Biochemist: A glutamate stands out at this site, an acidic side chain on a helix beside a patch of leucines and isoleucines. The target is an XRE family transcriptional regulator from Allochromatium vinosum, and the binder is a nanobody.

Target sequence: MLHARLKSARIARDLSQAQVATALDLSQGFVSKLESGDKTPSVELLQKLAKLYEVTESHLLGSTIEGSGDESSGSKTPAEIIALLLDPNLPSGLRALAEDPTINALKITLQEWRMLCSIALPREIDKAGYIQILLAIRGVLGS

Starting nanobody: QVQLVESGGGLVQPGRSLRLSCAASGYTLSGKLVAWYRQAPGKQRELVASILNEDMIAYADSVKGRFTISRDNGKNTVYLQMNSLKPEDTAVYYCNVRSGEYWGQGTQVTVSS

Structural biologist: Every structure and binding outcome here is computed, and nothing is measured. Numbering runs sequentially along each chain, with no antibody scheme.

Biochemist: The binder's Leu33, in CDR1, rests against target Leu85 and Leu86, and its backbone hydrogen-bonds to target Glu99. Is L33H predicted to bind better?

Structural biologist: No, far worse, and the mutant has no reliable placement. A polar ring probably suits those leucines poorly.

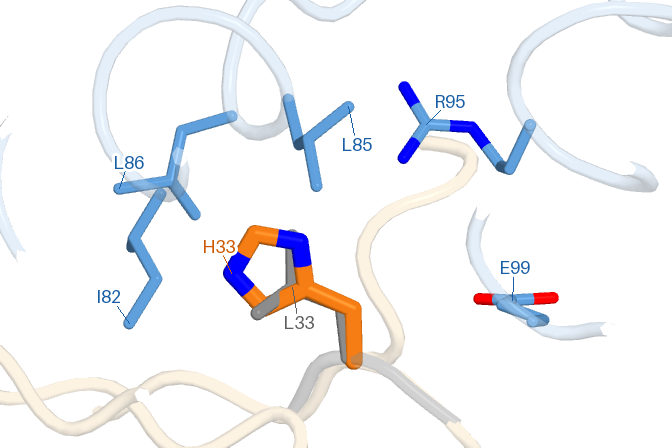
L33H overlaid on the earlier pose near target Leu85, Leu86 and Glu99, with the old side chain gray, the new one orange and target residues blue. Only one of the repeated predictions is pictured each time, with dashes for its possible hydrogen bonds; the discussion ignores those that don't recur across predictions.

Biochemist: Does L33T, replacing the same leucine, weaken or strengthen binding?

Structural biologist: It weakens predicted binding. Threonine keeps Leu85 and the backbone bond and adds a hydrogen bond to Glu99, but loses Leu86. The pose shifts, separating binder Lys32 from its salt bridge with Glu99 and binder Ala58 from target Ala79. Hydrophobic reach seems worth more here than extra polar bonding.

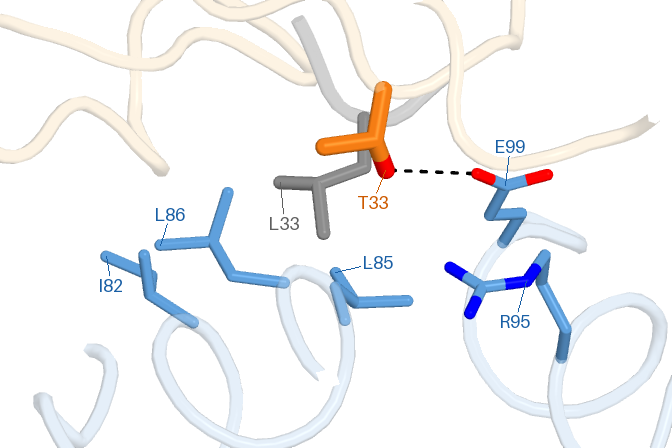
L33T with target Leu85, Leu86 and Glu99.

Biochemist: The binder's Ser99, in CDR3, hydrogen-bonds to the target's Glu99. Which way does S99T shift affinity?

Structural biologist: Downward, in the prediction. Threonine keeps that bond and gains contact with target Arg95, so the contacts don't explain the drop.

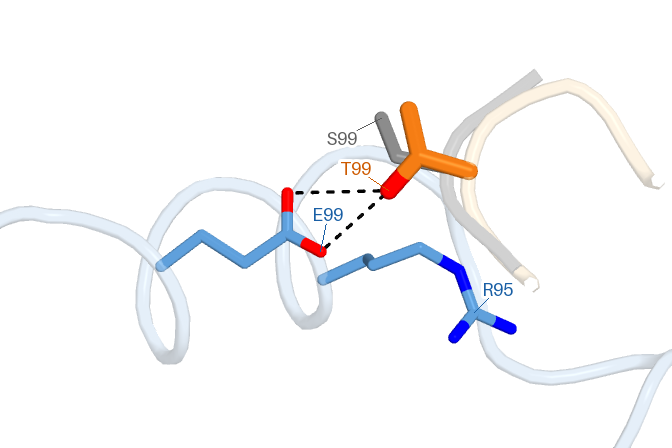
S99T with target Arg95 and Glu99.

Biochemist: Is S99H, exchanging that hydroxyl for an imidazole, the better binder?

Structural biologist: No, it is predicted far worse, with no dependable pose. The ring may be too bulky for serine's place.

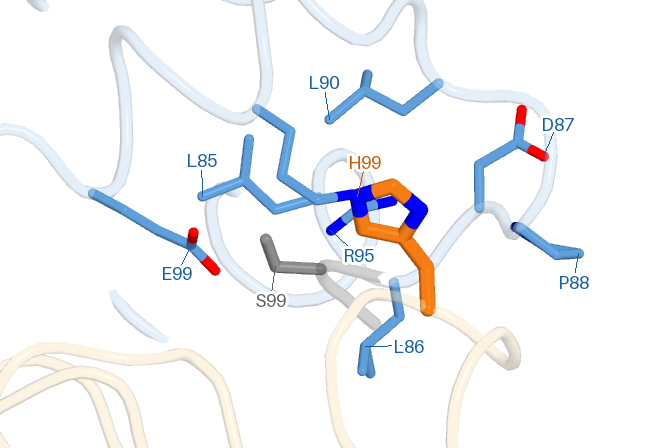
S99H overlaid on the earlier pose near target Leu85, Arg95 and Glu99.

Biochemist: Binder Ser50, in CDR2, lies against target Leu86. Does S50M weaken or strengthen binding?

Structural biologist: Predicted binding weakens sharply, and the docking becomes uncertain. Methionine matches leucine's chemistry, but there is probably no room for its length.

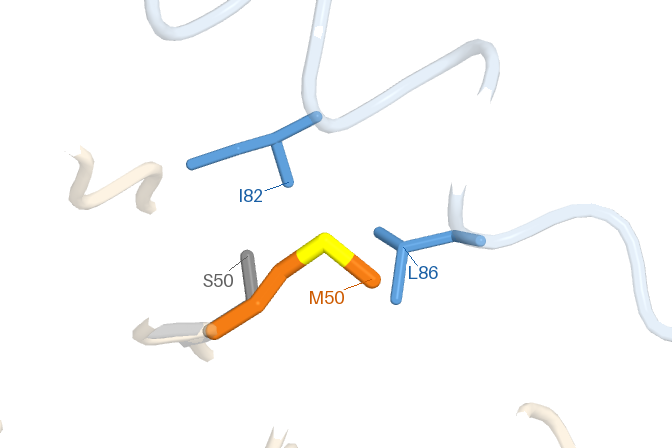
S50M overlaid on the earlier pose beside target Ile82 and Leu86.

Biochemist: Binder Met56, also in CDR2, covers target Pro78, Ile81 and Ile82. Where does M56L move affinity?

Structural biologist: Steeply down, as modelled, leaving no trustworthy pose. Both side chains are hydrophobic, so I suspect shape: flexible, unbranched methionine may fit where forked leucine cannot.

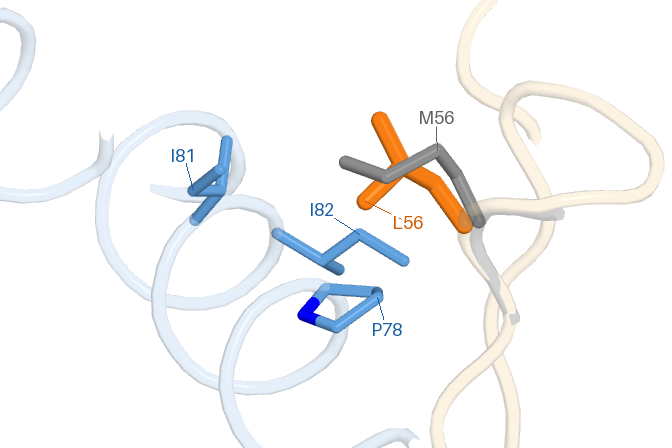
M56L overlaid on the earlier pose beside target Pro78, Ile81 and Ile82.

Biochemist: Binder Arg98, in CDR3, hydrogen-bonds to the backbone of target Leu86 and lies along Leu86, Pro88 and Arg95. Is R98Y an improvement?

Structural biologist: No, it is predicted far worse, and its placement is unreliable. Arginine offers a long, pliable stem with hydrogen-bond donors at the tip, which a rigid ring presumably cannot imitate.

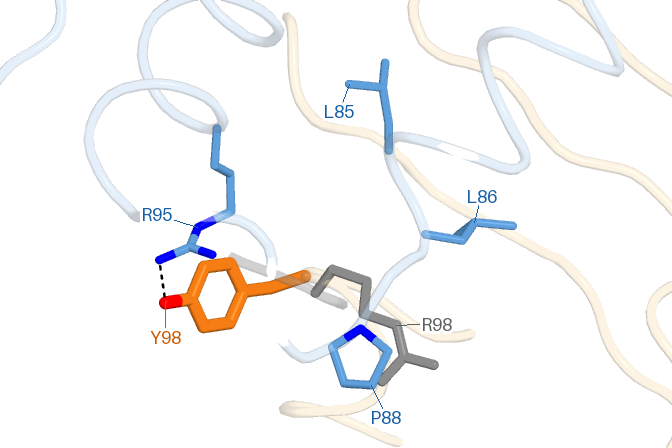
R98Y with target Leu86, Pro88 and Arg95.

Biochemist: Back to binder Ser99 and its bond to target Glu99. Does S99I weaken or strengthen binding?

Structural biologist: It greatly weakens computed binding, and no convincing complex emerges. Isoleucine adds bulk and removes the hydroxyl, and either could matter.

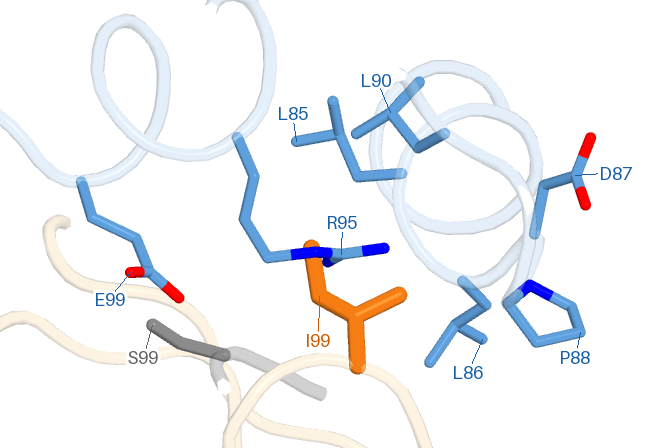
S99I overlaid on the earlier pose near target Leu85, Arg95 and Glu99.

Biochemist: And which direction for S99L, at the same serine?

Structural biologist: Predicted affinity falls a long way, again without a settled pose. Moving the branch outward doesn't help, which suggests a small polar residue suits this spot. The starting design remains the current lead.

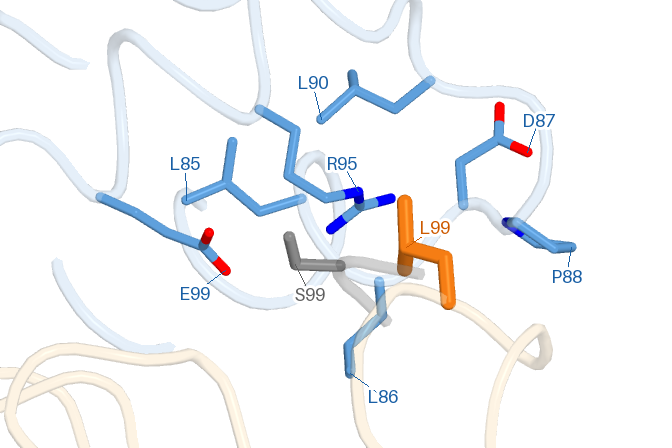
S99L overlaid on the earlier pose near target Leu85, Arg95 and Glu99.

Biochemist: Binder Gly31, in CDR1, only grazes target Glu99. Is G31S the better binder?

Structural biologist: Yes, predicted better, and it becomes the current lead. Serine hydrogen-bonds to the backbone of Glu99 and meets target Pro101. Binder Lys32 loses its salt bridge, but the new contacts apparently outweigh that.

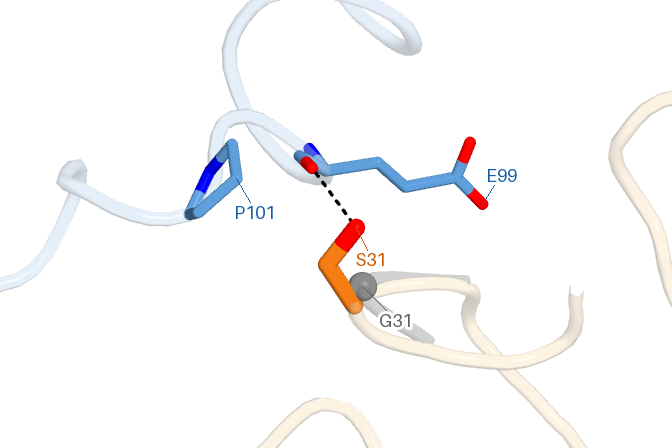
G31S with target Glu99 and Pro101, the old binder superimposed on the new pose.

Biochemist: With Ser31 in place, binder Asn53 in CDR2 just brushes target Asn104. Does N53H weaken or strengthen binding?

Structural biologist: Neither; predicted binding holds about steady. Histidine hydrogen-bonds to the backbone of target Ala98 and contacts Glu99 and Ile103, and the pose shifts. Binder Leu33 gains target Ile82, while binder Ser99 reaches Leu86 and bonds to the Leu85 backbone. However, binder Ala58 leaves Ile82, and binder Arg98 loses both its packing and its bond with Leu86. Gains and losses seem to cancel, and the substitution is not kept.

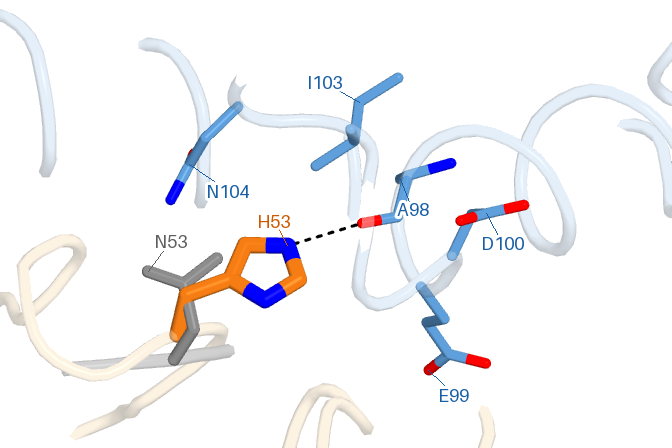
N53H with target Ala98, Glu99, Ile103 and Asn104.

Biochemist: Binder Asp55, in the same loop, also skims target Asn104. How does D55G shift affinity?

Structural biologist: In neither direction; it is computed to be about the same. Glycine makes only glancing contact with target Pro78, so this position probably contributes little. The current lead keeps its aspartate.

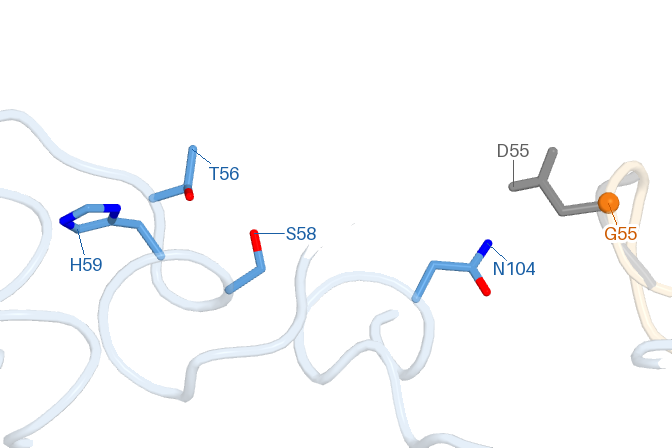
D55G with target Thr56, Ser58, His59 and Asn104.

Biochemist: Binder Lys32 still leans on target Glu99. Is K32S the better binder?

Structural biologist: No, predicted worse. Serine hardly reaches the glutamate. Even without a salt bridge, lysine's long chain, and perhaps its charge, appear useful.

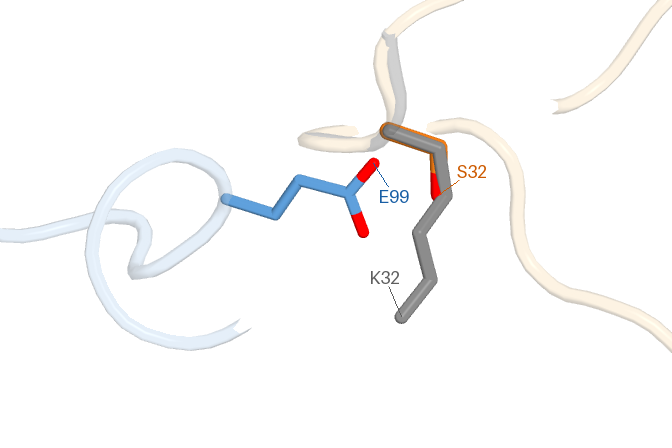
K32S with target Glu99.

Biochemist: In the current lead, binder Ser50 only lightly touches target Ile82 and Leu86. Does S50A weaken or strengthen binding?

Structural biologist: It strengthens predicted binding, and this mutant becomes the current lead. Alanine nestles against Leu86. Dropping the hydroxyl likely suits the greasy surface without the crowding we suspect for methionine.

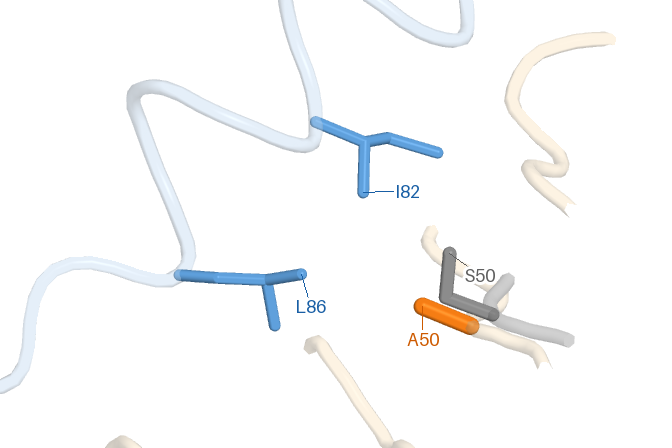
S50A with target Ile82 and Leu86.

Biochemist: Binder Ser99 now makes only faint contact with target Arg95 and Glu99. Which way does S99K move affinity?

Structural biologist: Downward; the modelled affinity drops. Lysine lies against target Leu86 and Pro88 instead of pairing with the glutamate. The pose shifts, and binder Ala50 and Arg98 both lose Leu86, including the arginine's backbone bond. Extra length seems to displace useful neighbors, so serine stays.

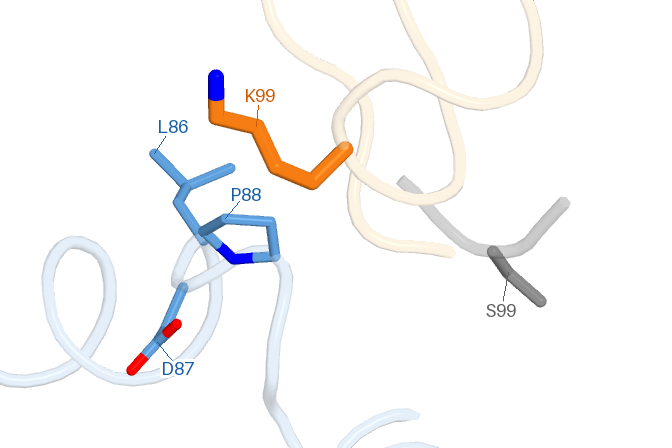
S99K with target Leu86, Asp87 and Pro88, the old binder superimposed on the new pose.

Biochemist: Which design comes out best overall?

Structural biologist: G31S/S50A, predicted to bind far better than the start, though confidence in its modelled interface is only moderate.

Final nanobody: QVQLVESGGGLVQPGRSLRLSCAASGYTLSSKLVAWYRQAPGKQRELVAAILNEDMIAYADSVKGRFTISRDNGKNTVYLQMNSLKPEDTAVYYCNVRSGEYWGQGTQVTVSS

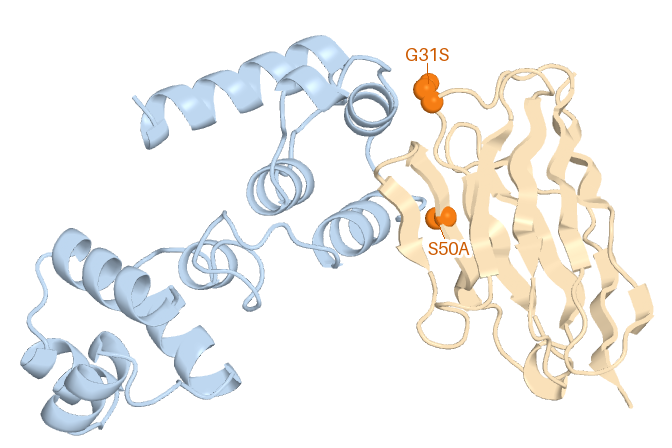
The final complex, with the target pale blue, the binder pale orange and the G31S/S50A side chains as orange spheres.

Biochemist: So what does this target want from a binder?

Structural biologist: The predictions favor closely fitted hydrophobic cover for its helical patch. Target Leu86 is the hub, met by binder Leu33, framework Leu47, a small nonpolar Ala50 and Arg98, which also bonds to its backbone. Binder Met56 and Ala58 cover the stretch from target Pro78 to Ile82, with methionine preferred over leucine at 56.

Around target Glu99, they favor a small hydrogen-bonding side chain at binder position 31, the long Lys32, the backbone bond from Leu33 and contact from Leu52. Binder positions 53 and 55 look more forgiving, on one substitution each. They argue against polar replacements for the binder's Leu33, shortening Lys32, a long side chain at 50, tyrosine in place of Arg98, and anything larger than serine at binder position 99.